# Fitting a nanobody to a Pseudomonas monooxygenase family protein

How can a binder cover exposed greasy side chains while satisfying the polar groups among them? This site, on an antibiotic biosynthesis monooxygenase family protein from Pseudomonas, poses that problem. Its helices and neighbouring strand mix hydrophobic residues with charged side chains and accessible backbone.

Target sequence: MHINAINTLEVRFAEEPDDSFEQRLAVYRERFEAEQGCVGFSVSRSQLEPHLWLLTGHWANAAQMTEHFHTEGMTELVRELVEYQASVNFASFSKVITED

Starting nanobody (VHH) sequence: QVQLVESGGGSVQAGGSLRLSCAASGYGLSRLSFGWFRQAPGKEREGVAALYTGSGSTYYADSVKGRFTVSLDNAKNTVYLQMNSLKPEDTALYYCAAFLNSPGYPGPFGIVLYWGQGTQVTVSA

Folding the sequences together gives this model.
Amino acid sequence: MHINAINTLEVRFAEEPDDSFEQRLAVYRERFEAEQGCVGFSVSRSQLEPHLWLLTGHWANAAQMTEHFHTEGMTELVRELVEYQASVNFASFSKVITED
Amino acid sequence: QVQLVESGGGSVQAGGSLRLSCAASGYGLSRLSFGWFRQAPGKEREGVAALYTGSGSTYYADSVKGRFTVSLDNAKNTVYLQMNSLKPEDTALYYCAAFLNSPGYPGPFGIVLYWGQGTQVTVSA
């Protein structure tokens, strides 16, 4: 599948998350990668700001990405982040340069 | 975890008024905005009003604009929906919602994280 849309969750933790929370993030990643149209989902930490994390979804199209926003898994993840006292900023992007 | 408990629903004749309340409790409330949704039988749940916690601004669906007012009592963590000039088409189960609003998330309600159980509003002709 080609990537035609991406979404990001920019997450700033008040304190660096523990191993238990990181393991739960891995479970969310696996759930999201099983969703229709998901090409990949990554969890990354800023190289310069260890409390700043970036969660990125890669999608075959914008419609499938938008459907993901309303899934129980996405809701559960964001709920956990809020309860963990993290700041969460959303962004979504469409592919601009298309050669095929 | 956040809990939302609605109250104030009931039956009223067209042209009447009702005030719904939603008591919010739990951890993380200060980061959340609040809104009201409704669902009539056989229809999809629709958002009717939102209050954005940071800016204090509001949103209203066109069908309720000018008739409904949303407000928040910060001291009581209670969200209100004042419904005036009620019409039979306002008959629905009304849900309080707590959501995270972000500029990058589409729509006026962002991502809804918590729902109340709902309170019934019935408007007779």
């Amino acid at each position: 599948m080609h990537i035609n849309a991406i979404n990001t969750l920019e997450v700033r933790f008040a304190e660096e998350p523990d191993d238990s929370f990181e393991q739960r993030l891995a479970v969310y990643r696996e759930r999201f990668e099983a969703e229709q149209g998901c090409v990949g989902f990554s969890v990354s930490r800023s190289q310069l700001e260890p409390h700043l994390w970036l969660l990125t979804g890669h999608w075959a199209n914008a419609a499938q990405m938008t459907e993901h926003f309303h899934t129980e898994g996405m809701t559960e993840l964001v709920r956990e982040l809020v309860e963990y006292q993290a700041s969460v900023n959303f962004a979504s992007f469409s592919k601009v340069i298309t050669e095929d | 975890q956040v809990q939302l408990v609605e109250s104030g629903g009931g039956s009223v004749q067209a042209g009447g008024s009702l005030r719904l309340s939603c008591a919010a409790s739990g951890y993380g409330l200060s980061r959340l905005s609040f809104g009201w949704f409704r669902q009539a039988p056989g229809k999809e749940r629709e958002g009717v009003a939102a209050l954005y916690t940071g800016s204090g601004s509001t949103y209203y669906a066109d069908s309720v604009k000018g008739r409904f007012t949303v407000s928040l009592d910060n001291a009581k963590n209670t969200v209100y929906l004042q419904m005036n000039s009620l019409k039979p088409e306002d008959t629905a189960l009304y849900y309080c919602a707590a959501f995270l609003n972000s500029p990058g998330y589409p729509g006026p309600f962002g991502i809804v994280l918590y729902w109340g159980q709902g309170t019934q509003v019935t408007v007779s002709a």

All structures and binding effects here are inferred by computation, not observed. Numbering runs sequentially along each chain, without an antibody numbering scheme.

At the start, the binder's CDR1 loop meets target Glu83 and Gln85. Its CDR3 loop spans the helical surface from target Phe69 to Glu83, along with strand residues Val88 and Phe90. Each design mutates the running best, initially the starting nanobody, and is compared with it.

## I111P and V112I

Problem: Does the I111P, V112I design show enhanced predicted affinity over the running best?

Solution: No, it is predicted to be comparable, so neither mutation is kept. In CDR3, Pro111 retains isoleucine's contacts with target Val78 and Phe90 but loses Met74. Position 112 only grazes the target, whether as valine or isoleucine. A compact hydrophobic ring seems tolerable at 111.

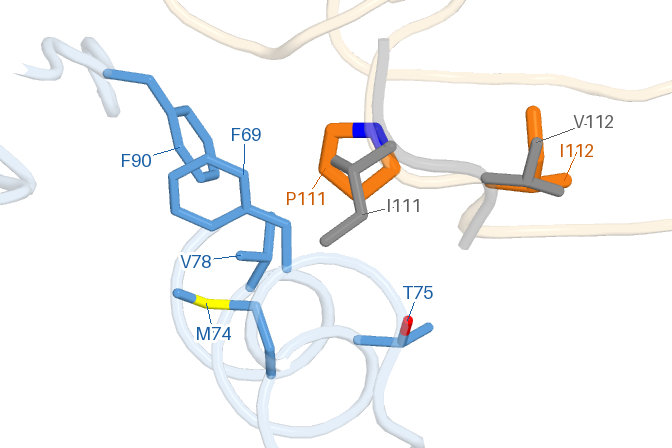
I111P and V112I near target Met74, Val78 and Phe90, with old side chains gray, new ones orange and target residues blue. Throughout, dashed lines are the polar contacts of just the one model drawn; some don't hold up in repeat predictions, and the text doesn't count them.

## L100F and S102D

Problem: How do L100F and S102D change predicted affinity for the target?

Solution: They probably leave it unchanged, and the running best stands. In CDR3, Phe100 adds target Val78 to leucine's partners, Val88 and Phe90. Asp102 preserves serine's hydrogen bond to the target's Phe90 backbone and also touches Asn89. The extra contact brings no evident benefit.

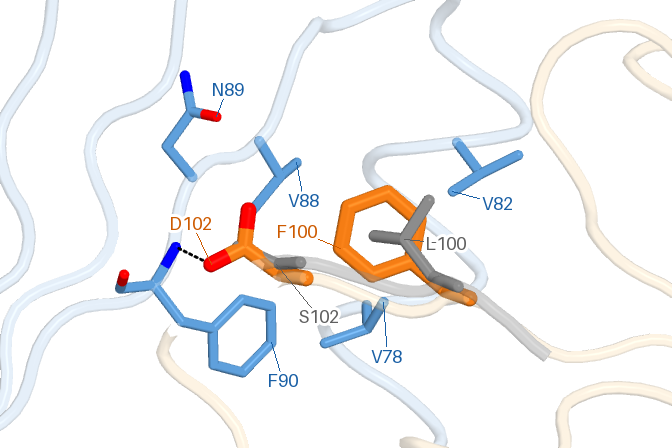
L100F and S102D near target Val78, Val88, Asn89 and Phe90.

## R31L and L32D

Problem: Rate R31L with L32D as positive, negative or null for predicted affinity.

Solution: Null, most likely, so both are set aside. In CDR1, Arg31's hydrogen bond to the target's Gln85 backbone gives way to leucine resting against Val82. Leu32 only brushed target Val82, and Asp32 makes no lasting contact. The new hydrophobic contact may offset the lost bond.

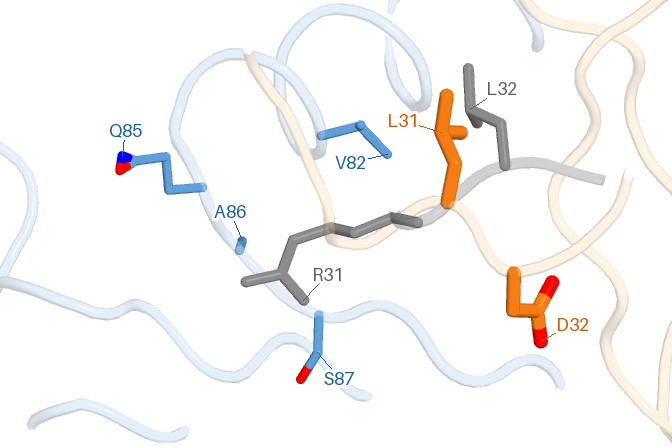
R31L and L32D near target Val82 and Gln85.

## L100Y and L113W

Problem: With L100Y and L113W, is the binder predicted to become less sticky toward the target?

Solution: Yes, less sticky in the prediction, and the pair is dropped. Leu113 in CDR3 lay against target Val78, Arg79 and Val82, and Leu100 against Val88 and Phe90. The mutant cannot be placed reliably, so its contacts are unknown. Crowding by the larger rings is one possibility.

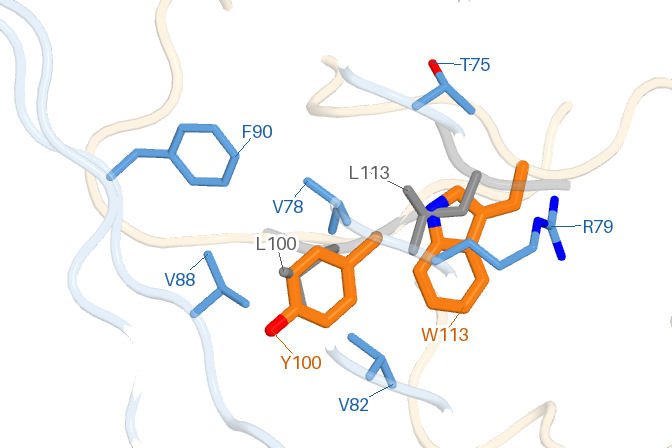
L113W and L100Y near target Val78, Arg79, Val82 and Phe90.

## Y105F and I111V

Problem: True or false: Y105F with I111V strengthens predicted binding.

Solution: True, predicted binding improves, and this becomes the running best. In CDR3, Phe105 gives up tyrosine's hydrogen bond to the target's Phe69 backbone, stays against Phe69 and Phe90, and adds His70. Val111 keeps target Val78 and Phe90 but loses Met74. A plain ring may suit these aromatic neighbours, though either mutation could be responsible.

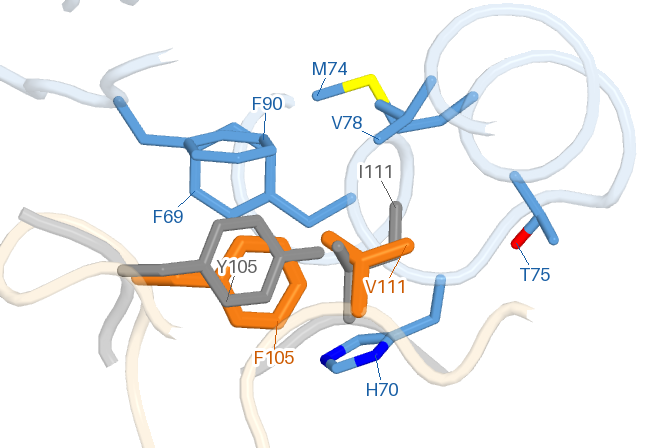
Y105F and I111V near target Phe69, His70, Val78 and Phe90.

## Y114M

Problem: Does the Y114M design show enhanced predicted affinity over the running best?

Solution: No, predicted affinity is diminished, and tyrosine stays. Tyr114 in CDR3 lay along target Arg79 and hydrogen-bonded to Glu83. Methionine merely skims Arg79 and loses that bond, while binder Leu113 slips off target Val82. A flexible chain is probably a poor substitute for a flat ring beside arginine.

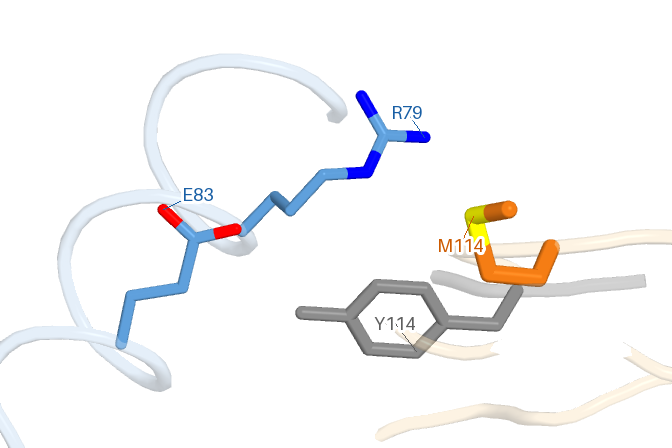
Y114M near target Arg79 and Glu83.

## G104N and L113N

Problem: How do G104N and L113N change predicted affinity for the target?

Solution: They probably lower it sharply, and neither is kept. No dependable binding arrangement emerges. Gly104 in CDR3 lightly touched target Phe90, Ala91 and Ser92, and a side chain there might strain the loop. Asn113 would bring a polar amide to target Val78 and Val82, where leucine sat.

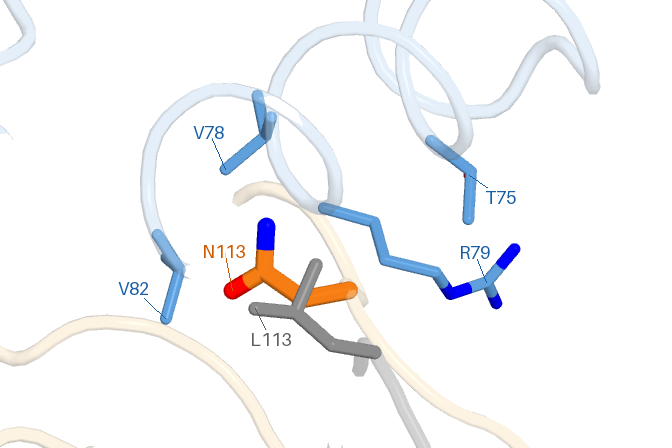
L113N near target Val78, Arg79 and Val82.

## S102P and Y114V

Problem: Rate S102P with Y114V as positive, negative or null for predicted affinity.

Solution: Strongly negative, most likely, so the running best stands. The complex is too uncertain to read. Proline can donate no hydrogen bond to the target's Phe90 backbone, serine's former partner, and valine lacks the ring and hydroxyl that met target Arg79 and Glu83. Either loss could contribute.

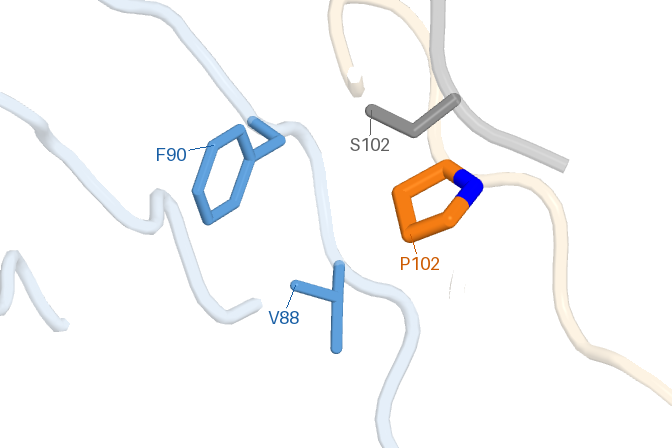
S102P near target Val88 and Phe90.

## R31I and L113I

Problem: With R31I and L113I, is the binder predicted to become less sticky?

Solution: Yes, the prediction is less sticky, and both are discarded. Ile31 trades arginine's hydrogen bonds to the backbone of target Gln85 and Ala86 for contact with Val82. Ile113 keeps leucine's contacts and adds target Thr75. Since Arg31 was replaced earlier without evident cost, the contacts do not clearly explain this decline.

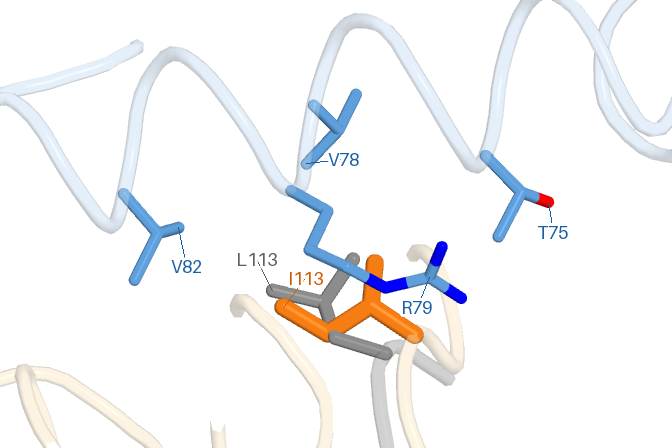
L113I near target Thr75, Val78, Arg79 and Val82.

## V112N and L113M

Problem: True or false: V112N with L113M strengthens predicted binding.

Solution: False; predicted binding gets much weaker, and the pair is dropped. Its position on the target is unresolved. Val112 only brushed target Thr75, whereas Leu113 nestled among Val78, Arg79 and Val82. Leucine's particular shape may matter, although Asn112 could also disturb the loop.

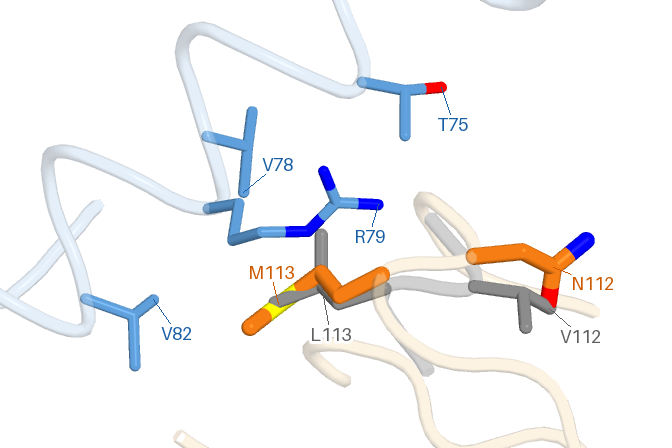
L113M and V112N near target Thr75, Val78, Arg79 and Val82.

## Y27L and V111F

Problem: Does the Y27L, V111F design show enhanced predicted affinity over the running best?

Solution: Yes, predicted affinity is enhanced, and both mutations are carried forward. In CDR1, Leu27 leaves tyrosine's hydrogen-bond partner, target Gln85, and rests against Glu83. Phe111 extends valine's coverage of target Val78 and Phe90 to Met74 and Thr75. The ring plausibly fills this hydrophobic space better, but its effect is not separated from that of Leu27.

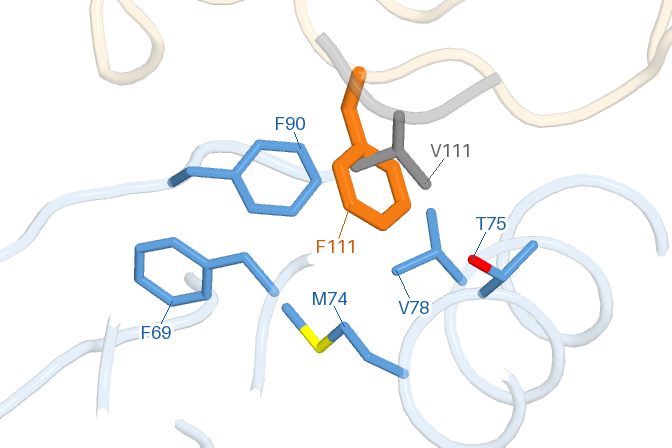
V111F near target Met74, Thr75, Val78 and Phe90.

## S102D and F111I

Problem: How do S102D and F111I change predicted affinity for the target?

Solution: They probably lower it, so the running best stands. Asp102 reproduces serine's contacts with target Phe90. Ile111 holds only target Val78, giving up Met74, Thr75 and Phe90. Losing the ring is a likely cause, though the aspartate's charge may also cost something.

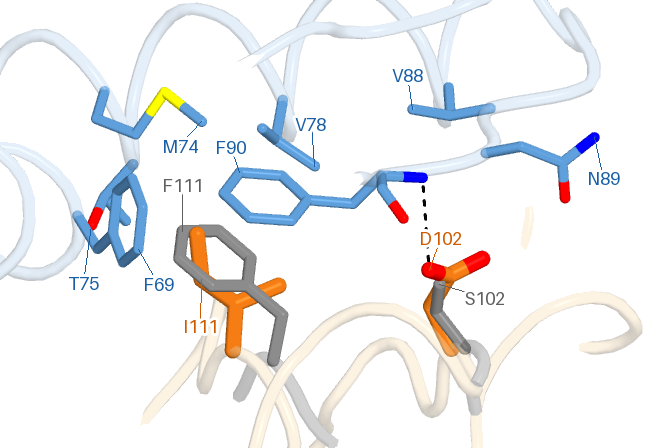
F111I and S102D near target Met74, Thr75, Val78 and Phe90.

## Y114W

Problem: Rate Y114W as positive, negative or null for predicted affinity.

Solution: Positive, most likely, making this the running best. Tryptophan loses tyrosine's hydrogen bond to target Glu83 but spreads across Arg79, Val82 and Glu83, while binder Leu113 releases Val82. Together with the methionine result, this suggests that a broad aromatic face matters more here than the hydrogen bond.

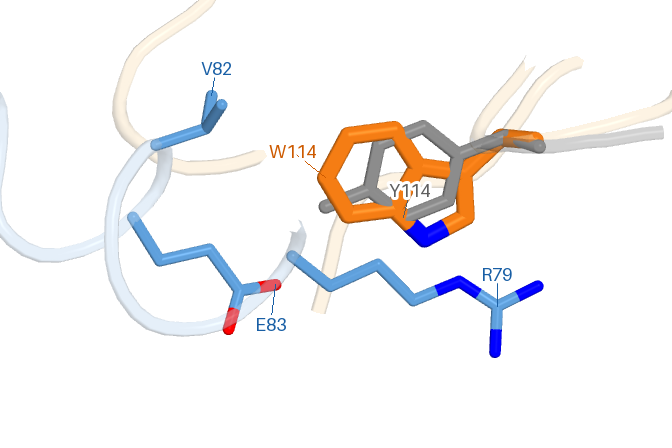
Y114W near target Arg79, Val82 and Glu83.

## L32I and S102D

Problem: With L32I and S102D, is the binder predicted to become less sticky?

Solution: Yes, far less sticky by prediction, and neither is kept. Ile32 touches target Val82, as leucine now does. Asp102 stays against target Phe90 but loses serine's bond to its backbone. Binder Gln1, Val2 and Leu27 all part from target Glu83. Aspartate kept its bond in earlier designs, so a wider shift may be involved.

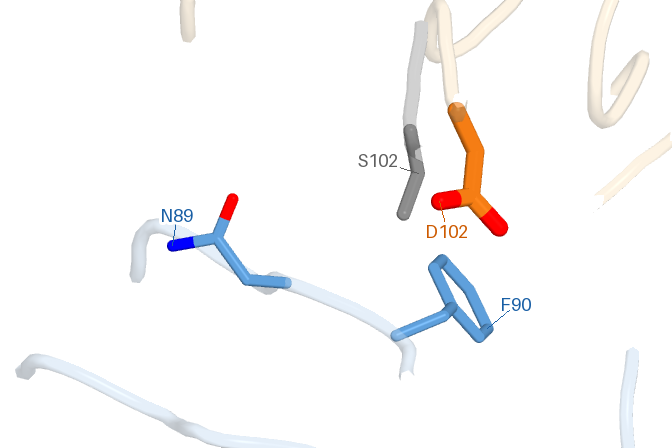
S102D near target Asn89 and Phe90.

## F105D and F111T

Problem: True or false: F105D with F111T strengthens predicted binding.

Solution: False; predicted binding gets weaker, and both rings stay. Between them, the phenylalanines covered target Phe69, Met74, Thr75, Val78 and Phe90. Asp105 only grazes target His70, and Thr111 skims His70 and Thr75. Binder Ser102 also loses its hydrogen bond. Small polar groups seem unable to cover this greasy surface.

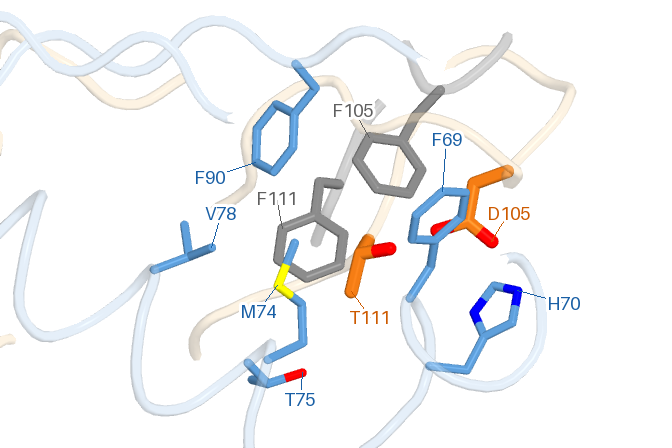
F111T and F105D near target Phe69, His70, Thr75 and Phe90.

## S102N and F111Y

Problem: Does the S102N, F111Y design show enhanced predicted affinity over the running best?

Solution: Yes, predicted affinity is enhanced, and both mutations are kept. Asn102 retains serine's bond to the target's Phe90 backbone and adds bonds to the Val88 backbone and to Asn89. An amide, able to donate and accept, suits such a strand edge. Tyr111 loses target Met74 but still covers Thr75, Val78 and Phe90, and hydrogen-bonds to Thr75 and the Phe69 backbone. Either mutation, or both, may explain the gain.

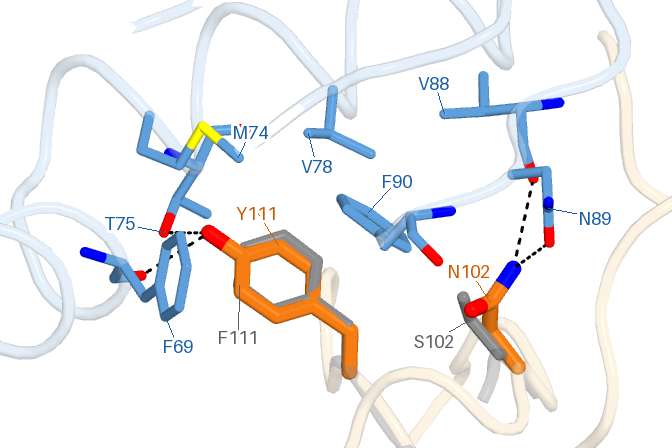
F111Y and S102N near target Phe69, Thr75, Val88, Asn89 and Phe90.

## What this target wants from a binder

The best design overall carries Y27L, S102N, Y105F, I111Y and Y114W. It is predicted to bind far better than the start, with a confidently modelled interface.

Final sequence: QVQLVESGGGSVQAGGSLRLSCAASGLGLSRLSFGWFRQAPGKEREGVAALYTGSGSTYYADSVKGRFTVSLDNAKNTVYLQMNSLKPEDTALYYCAAFLNNPGFPGPFGYVLWWGQGTQVTVSA

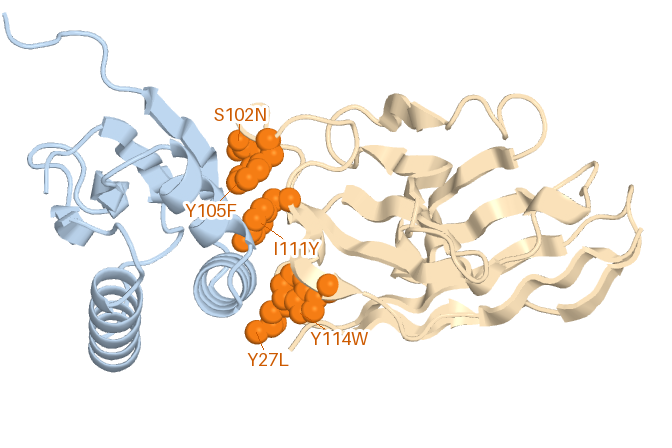
The final complex, with the target pale blue, the binder pale orange and side chains that differ from the start as orange spheres.

The predictions favor aromatic cover from CDR3: Phe105 against target Phe69 and Phe90, Tyr111 over Thr75, Val78 and Phe90, and Trp114 across Arg79, Val82 and Glu83. At the target's Val88 to Phe90 strand, they favor a neutral hydrogen-bonding side chain, Asn102, with binder Leu100 nearby on target Val82 and Phe90.

Binder Leu113 is best left against target Val78 and Arg79, with its backbone bonded to Arg79. Every design replacing it is predicted to bind worse, although each carries another mutation. In CDR1, Leu27, Arg31 and Leu32 support the edge of the site, from target Val82 to Ser87.

The predictions discourage removing the ring at 114, placing small polar residues at both 105 and 111, and using proline or aspartate at 102. Only the preference at 114 rests on single mutations; the others are inferred from pairs.